Side-chain swaps in a nanobody against a Smittium culicis Cx9C protein

A helical surface that mixes exposed hydrophobic side chains with acidic and polar ones poses a double problem: a binder must cover the greasy parts without leaving polar groups buried and unpaired. Here the surface belongs to the IMS import disulfide relay-system CHCH-CHCH-like Cx9C domain-containing protein of Smittium culicis, and the binder is a nanobody. All structures and effects reported here come from prediction, not from measurement.

Target sequence: MESILDEVSLNCANQIQDFYQCVETNQTDWKLKCSDLETALSKCSEKYSKKLLLARSKCQTFVNNYETCIKSNQSEPQVCINQLKDLYNCTNDALESDSKKQ

Starting nanobody: QVQLVESGGGSVQAGGSLRLSCAASGNVSYIIIMGWFRQGPGKEREGVASIIARPGNPYYTDSVKGRFTISQDNAKNTIYLQMNSLKPEDTAMYFCAGIQLSWPDGGPLRIKIYWGRGTQVTVSS

Predicted complex (target, then binder):
């Protein structure tokens, strides 16, 4: 599940393309020549990734638990339903509270 | 770190075809765009084609549109450039490039840029 990549790619496509086009032809001096475009991409990427990154960080233990369970039970992933529920609940709680200052 | 390795270059007659590959290896998470640029003899670098990772939207410079096709295989972290109807003007060193987003230690966003070593394409008349 790469929802961060999906959100940034969908919502920041223009910033991604503009910055890419600038750096591909200014390899040695892109820091100078493409700095406004880098800033625009950074701001857009932060806007569309911030809530998901915070939720992931708060819930890393549950992510690890679920992934470990799935790796151990690849033929019967349904045995990991409790780990999935715990991860889902943590993620929802983190997204609901991320408007609070951290 | 990400490493980009190009392959598939070579010599062909005008009108011929070649397919380039660029494989990304290492920590390949969050590569948001990959693409190709080229530099011909005595010429400045120019973009050729690029593809945004999701949903895979391609872009082409005007001089190759209709002749070149960029594609991706996300399972292999690889992009391809199918070059048809090649012209002597397409003779160049072809380089792969990519942009990666990262958040080291959960900190501020970093944008990383990677370039390959290039593969030579020579089109003879």
């Amino acid at each position: 599940m790469e929802s961060i990549l999906d959100e940034v790619s969908l919502n920041c496509a223009n910033q991604i393309q503009d910055f890419y086009q600038c750096v591909e032809t200014n390899q040695t001096d892109w820091k100078l020549k493409c700095s406004d475009l880098e800033t625009a991409l950074s701001k857009c990427s932060e806007k569309y990734s911030k809530k998901l990154l915070l939720a992931r960080s708060k819930c890393q233990t549950f992510v690890n638990n679920y992934e470990t369970c799935i790796k151990s039970n690849q033929s019967e992933p349904q045995v990991c339903i409790n780990q999935l529920k715990d991860l889902y609940n943590c993620t929802n709680d983190a997204l609901e509270s991320d408007s609070k200052k951290q | 770190q990400v490493q980009l390795v190009e392959s598939g270059g070579g010599s062909v007659q005008a009108g011929g075809s070649l397919r380039l590959s660029c494989a990304a290896s290492g920590n390949v998470s969050y590569i948001i765009i990959m693409g190709w640029f080229r530099q011909g003899p005595g010429k400045e670098r120019e973009g050729v084609a690029s593809i945004i990772a999701r949903p895979g939207n391609p872009y082409y410079t005007d001089s190759v549109k209709g002749r070149f096709t960029i594609s991706q295989d996300n399972a292999k972290n690889t992009i391809y450039l199918q070059m048809n109807s090649l012209k002597p003007e397409d003779t160049a060193m072809y380089f792969c490039a990519g942009i990666q987003l990262s958040w080291p230690d959960g900190g501020p966003l970093r944008i990383k840029i990677y370039w390959g070593r290039g593969t030579q394409v020579t089109v003879s008349s």

Residues are numbered sequentially along each chain, without an antibody numbering scheme. Every swap is in the nanobody, and each design is built on and compared with the working design, initially the starting sequence.

The first design combines I33L, G35E, Y59R and L109P. I33 rests on target I16 and Y20, the G35 backbone hydrogen-bonds to target Y20, Y59 meets target Q17 and Q21, and L109 meets target S42 and E46. It ranks far lower, with no reliable placement on the target. Glutamate may crowd the space around position 35, though any swap could be responsible.

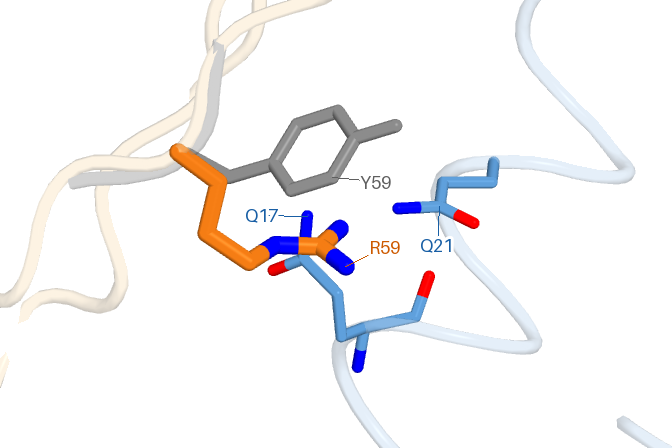
Y59R overlaid on the earlier pose near Q17 and Q21, with the old side chain gray, the new one orange and target residues blue. Each close-up shows one of several predicted models, with close polar atoms joined by dashes; the discussion ignores those that don't recur across predictions.

Next come S50T, R54N and P108H. S50 hydrogen-bonds to target Q17, R54 forms salt bridges with target E2 and D6, and P108 grazes target E46. The design comes out far behind in the prediction. Its position is uncertain, but asparagine cannot replace arginine's charge, a plausible cost.

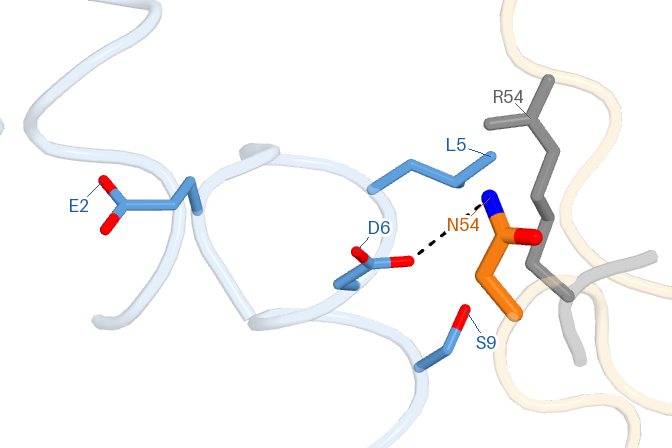
R54N beside target E2, L5, D6 and S9.

Another design pairs R54S with I31S and L109N, changing the same arginine, a faint contact from I31 to target L5, and the leucine against target S42 and E46. Binding is predicted to weaken sharply, and again no dependable complex forms. Both arginine replacements are neutral, which suggests that the acidic patch needs a positive partner.

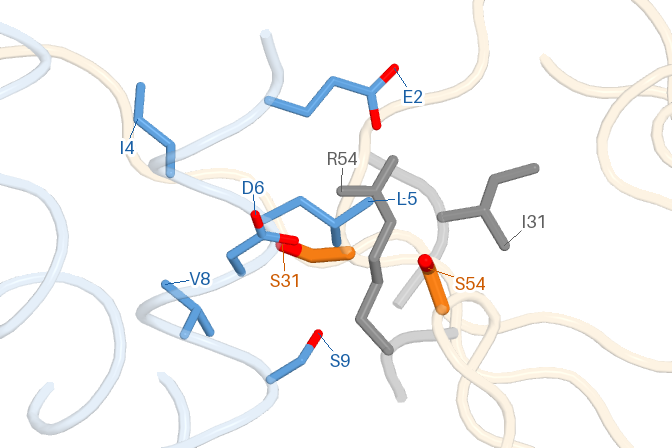
R54S and I31S overlaid on the earlier pose near target E2, L5 and D6.

P104T, G107V and I111F all fall in CDR3. P104 and G107 have no stable partner, while I111 lies against target F19, L41 and S42. This combination ranks higher and becomes the working design. F111 keeps those partners and adds target E38, V107 reaches target R56, V63 and L87, and T104 meets target Y88. The loop probably gains by covering more surface, though the credit cannot be divided.

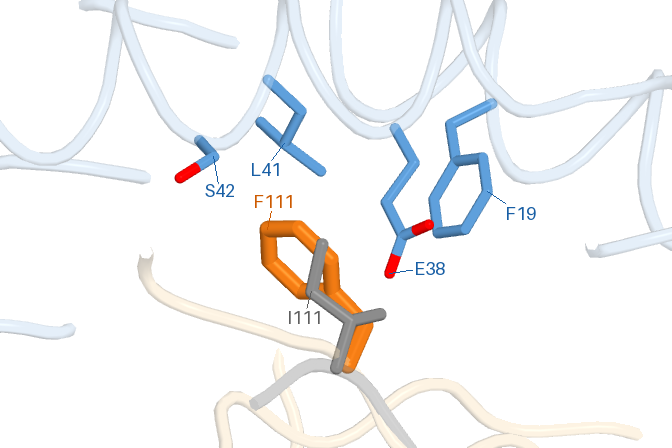
I111F among target F19, E38, L41 and S42, with the old binder overlaid on the new pose.

S29E, Y30I, L101G and T104D follow. Y30 contacts target I4 and hydrogen-bonds to target D98, T104 touches target Y88, and S29 and L101 brush target E2 and I4, respectively. By the model, the result is much less likely to bind. I30 meets target L5 but has no hydroxyl for D98, and the other new residues make no lasting contact. Added negative charge may also suit this acidic target poorly.

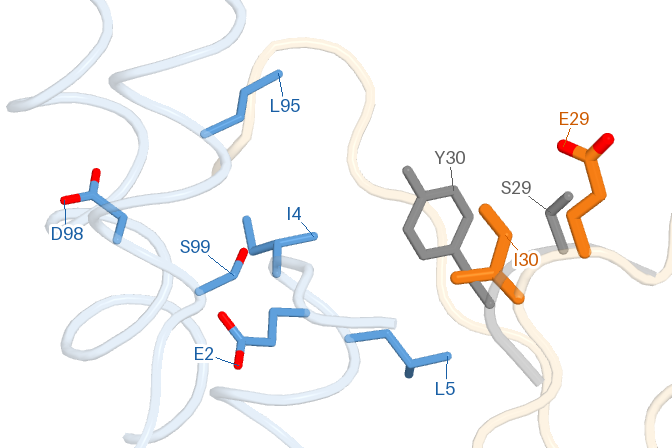
Y30I and S29E near target E2, I4, L5 and D98.

In the design with P58T, I99L and T104P, the old P58 is free of the target, I99 sits against target F19 and Y20, and T104 against target Y88. It ranks far lower. L99 keeps only F19, P104 hardly reaches Y88, and the bond from Y30 to target D98 disappears. Leucine branches differently from isoleucine and may fit the aromatic pair less well.

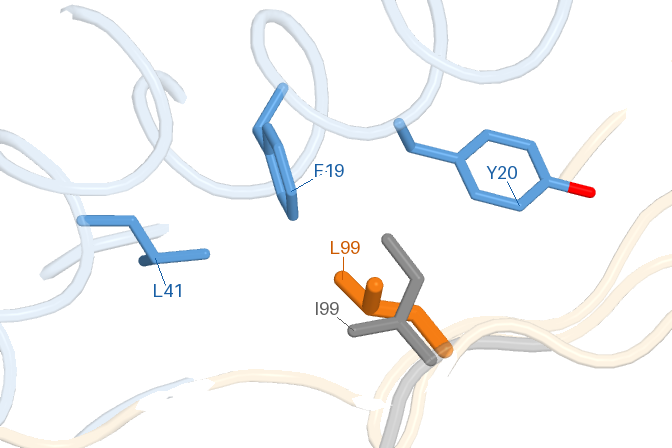
I99L beside target F19, Y20 and L41.

P55T and P58T replace CDR2 prolines with no steady partner, and are joined by W103F and I113P. W103 lies on target L52, T91 and L95, and I113 on target F19, V23 and W30. The design comes out ahead in the prediction and is the new working design. T55 meets target S9, F103 moves to target M1 and I4, and P113 retains V23 and W30. Nanobody Y30 and L101 also gain contacts with target M1 and L5, respectively. Fuller coverage of the target's N-terminus may outweigh the lost contact between T104 and target Y88.

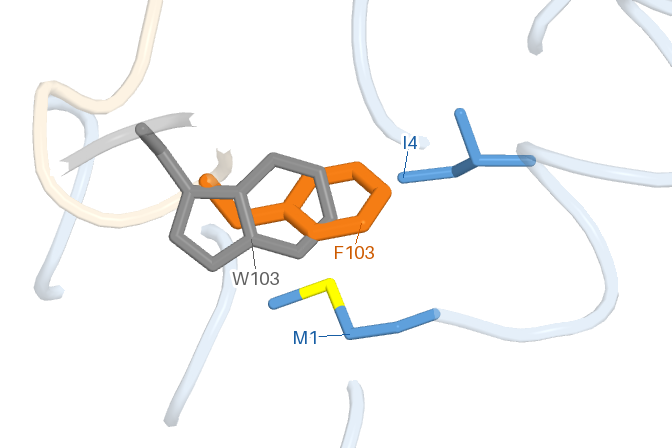
W103F beside target M1 and I4, with the old binder overlaid on the new pose.

The next swaps are S29D, Y30N and I99L. S29 has no regular partner, Y30 now covers target M1, E2 and L5, and I99 still meets target F19 and Y20. Binding is predicted to weaken. L99 keeps both aromatics, but N30 only skims M1 and L5, and R54 loses its salt bridge to target E2. The missing tyrosine ring is a likely cause.

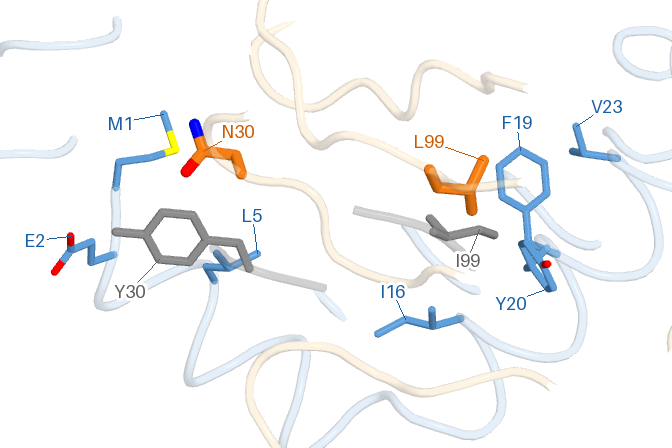
I99L and Y30N near target M1, E2, L5, F19 and Y20.

Y30N and I99L, with the same former partners, recur alongside T104I and R110T. T104 is now off the target, and R110 grazes target E38. This design also ranks lower. N30 again makes only light contact, I104 brushes target L84, and T110 has no steady partner. Suspicion falls on the shared swaps without separating them.

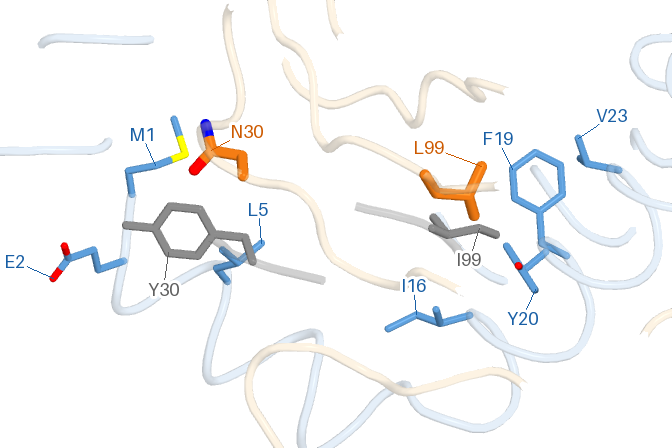
I99L and Y30N with target M1, L5, I16, F19 and Y20.

V107I, F111V and P113N alter residues that touch, in turn, target R56 and T91, the patch around target F19 and L41, and target V23 and W30. The design falls far behind in the prediction and cannot be placed with confidence. A smaller side chain at 111 and a polar one at 113 could leave hydrophobic surface poorly covered.

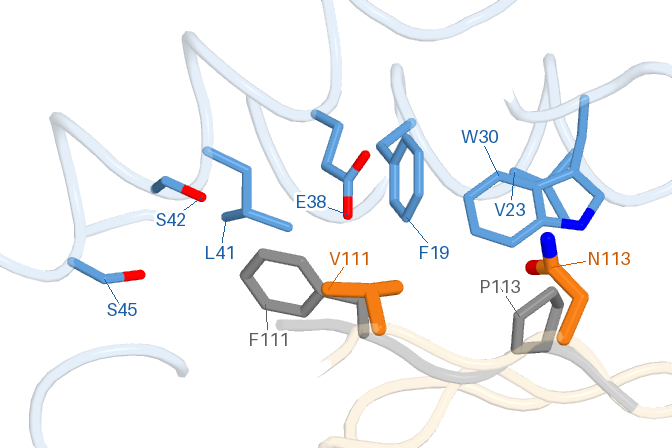
F111V and P113N overlaid on the earlier pose near target F19, V23, W30 and L41.

I32K, I33L, Y59V and T104D are tried together. I32 contacts target L5, V8 and I16, I33 target I16 and Y20, and Y59 target Q21, while T104 is unengaged. Predicted binding weakens greatly, with no trustworthy arrangement of the complex. Burying lysine among aliphatic side chains would be costly and may explain this.

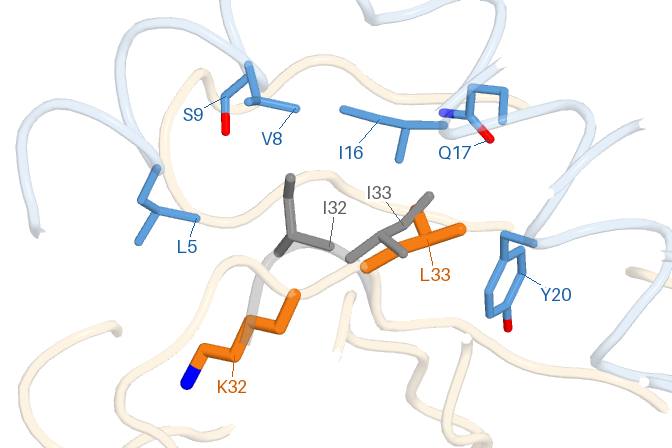
I32K and I33L overlaid on the earlier pose near target L5, V8, I16 and Y20.

V28T, Y30S and I99L accompany L109P. V28 has no fixed partner, Y30 covers the target's N-terminus, and I99 its F19 and Y20. L109 touches target L52 and makes a backbone hydrogen bond to target S42. The design ranks far lower. S30 scarcely reaches L5, L99 loses Y20, and P109 meets target E46 without the bond to S42. Proline's lack of a backbone NH may contribute.

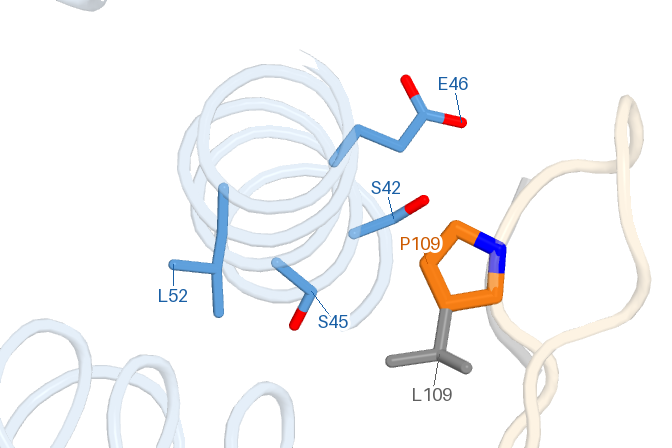
L109P near target S42, S45, E46 and L52.

Another set is I32V, I99Y, L101Y and D105E. I32 and L101 share target L5, I99 meets target F19 and Y20, and D105 grazes target Y88 and T91. The model finds this design less likely to bind. Y99 and Y101 gain hydrogen bonds to target E24 and S45, respectively, and E105 reaches target Y66 and L84, but V32 hardly touches L5 and I16. The new bonds apparently do not offset looser hydrophobic contact.

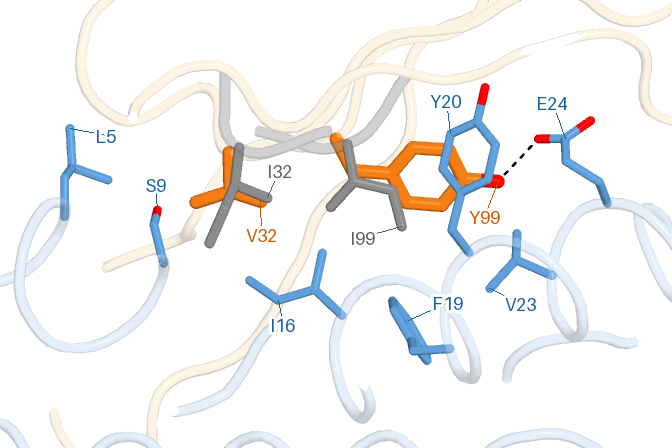
I99Y and I32V near target L5, I16, F19, Y20 and E24.

I99W, L101T, G106T and V107H change CDR3 residues that meet, in order, target F19 and Y20, L5, T91 and L95 (lightly), and R56 and T91. The design comes out far behind in the prediction. W99 hydrogen-bonds to target E24, but the nanobody shifts, T101 only brushes L5, and T106 and H107 lack steady contacts. Tryptophan's bulk may displace the loop.

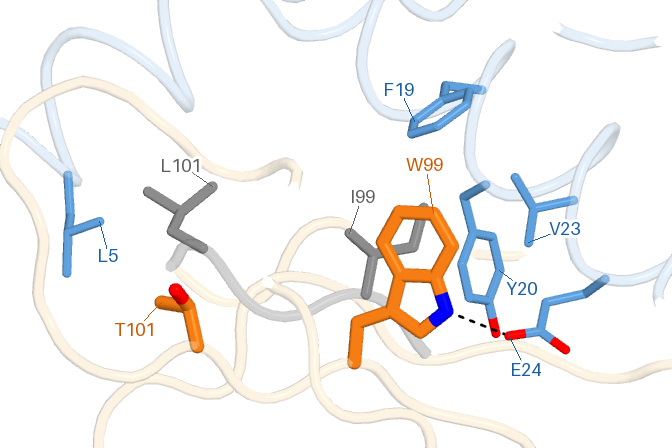
I99W and L101T near target L5, F19, Y20, V23 and E24.

Y30E and L101R replace residues on target L5, while F111I returns isoleucine to the patch around target F19. The design is much less likely to bind, by the model, and its placement is unresolved. Charges beside L5 are plausible culprits, since the starting nanobody docks with isoleucine at 111.

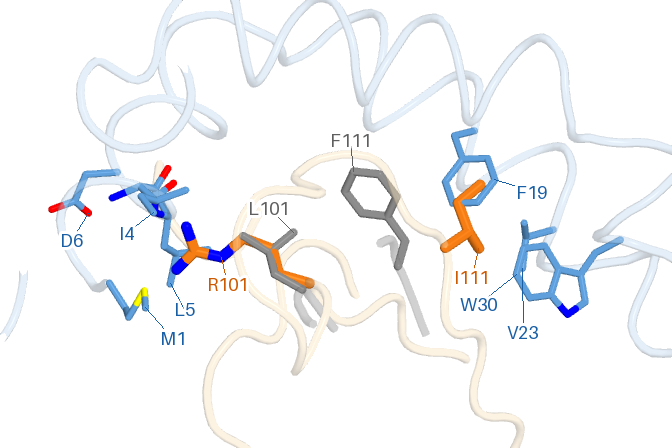
F111I and L101R overlaid on the earlier pose near target I4, L5, F19 and V23.

T58S, A97Q, F111L and P113L come next. T58 brushes target Q17, A97 sits against target Y20 and E24, F111 against target F19 and L41, and P113 against target V23 and W30. The design ranks far lower and yields no reliable pose. Glutamine may be too large for the alanine's space, although the other swaps could matter as much.

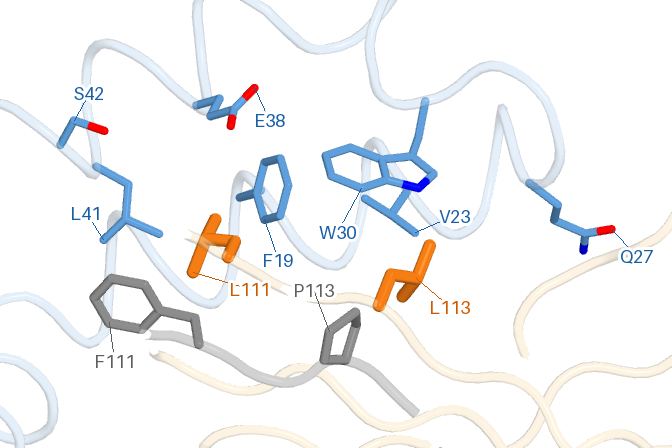
F111L and P113L near target F19, V23, W30 and L41.

Y30L, A97P and F111W change the residues on the target's N-terminus, on its Y20 and E24, and on its F19 patch. Binding is predicted to weaken markedly. P97 keeps its partners, and W111 extends to target L5 and V8 and hydrogen-bonds to target S45. However, L30 retains only M1, and I32 and L101 both lose L5. The larger ring may push its neighbours aside.

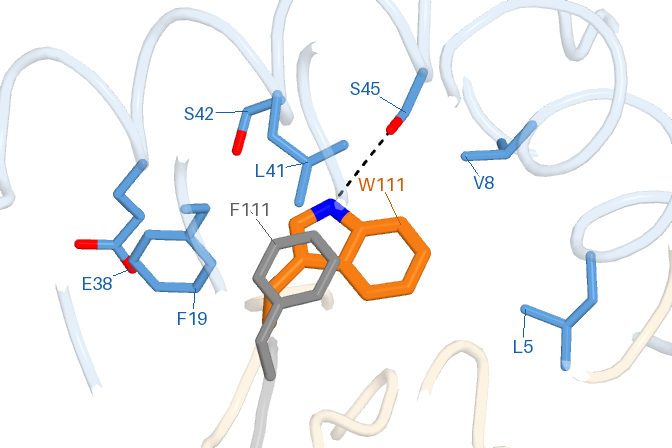
F111W among target L5, V8, F19, L41 and S45.

The best design overall carries P55T, P58T, W103F, P104T, G107V, I111F and I113P. It ranks far higher than the start, and its predicted interface is moderately confident.

Final nanobody: QVQLVESGGGSVQAGGSLRLSCAASGNVSYIIIMGWFRQGPGKEREGVASIIARTGNTYYTDSVKGRFTISQDNAKNTIYLQMNSLKPEDTAMYFCAGIQLSFTDGVPLRFKPYWGRGTQVTVSS

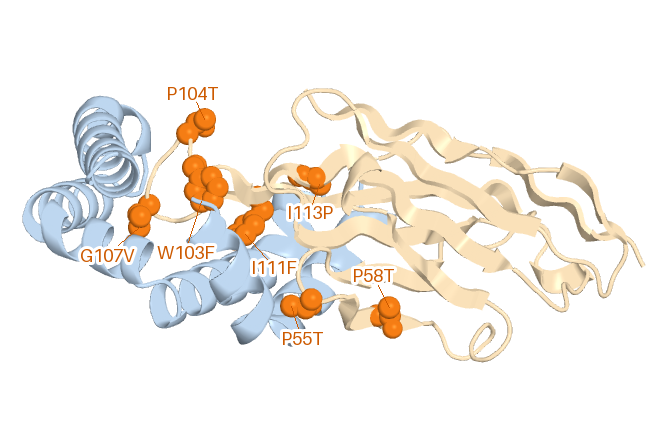
The final complex, with the target pale blue, the nanobody pale orange and side chains that differ from the start as orange spheres.

No swap is tested alone, so preferences at single positions remain inferences. The predictions favor hydrophobic cover of the target's N-terminal region, from nanobody Y30, I32, L101 and F103, with a positive R54 facing target E2 and D6. Around target I16, F19 and Y20, they favor isoleucines at 33 and 99 and small residues at 35, 50 and 97. Phenylalanine at 111 suits target F19 and L41, proline at 113 suits target V23 and W30, and valine at 107 and leucine at 109 extend the CDR3 contact. They disfavor charges on the hydrophobic patches, removal of the Y30 ring or the R54 charge, and bulkier rings at 99 or 111, even when those rings add hydrogen bonds.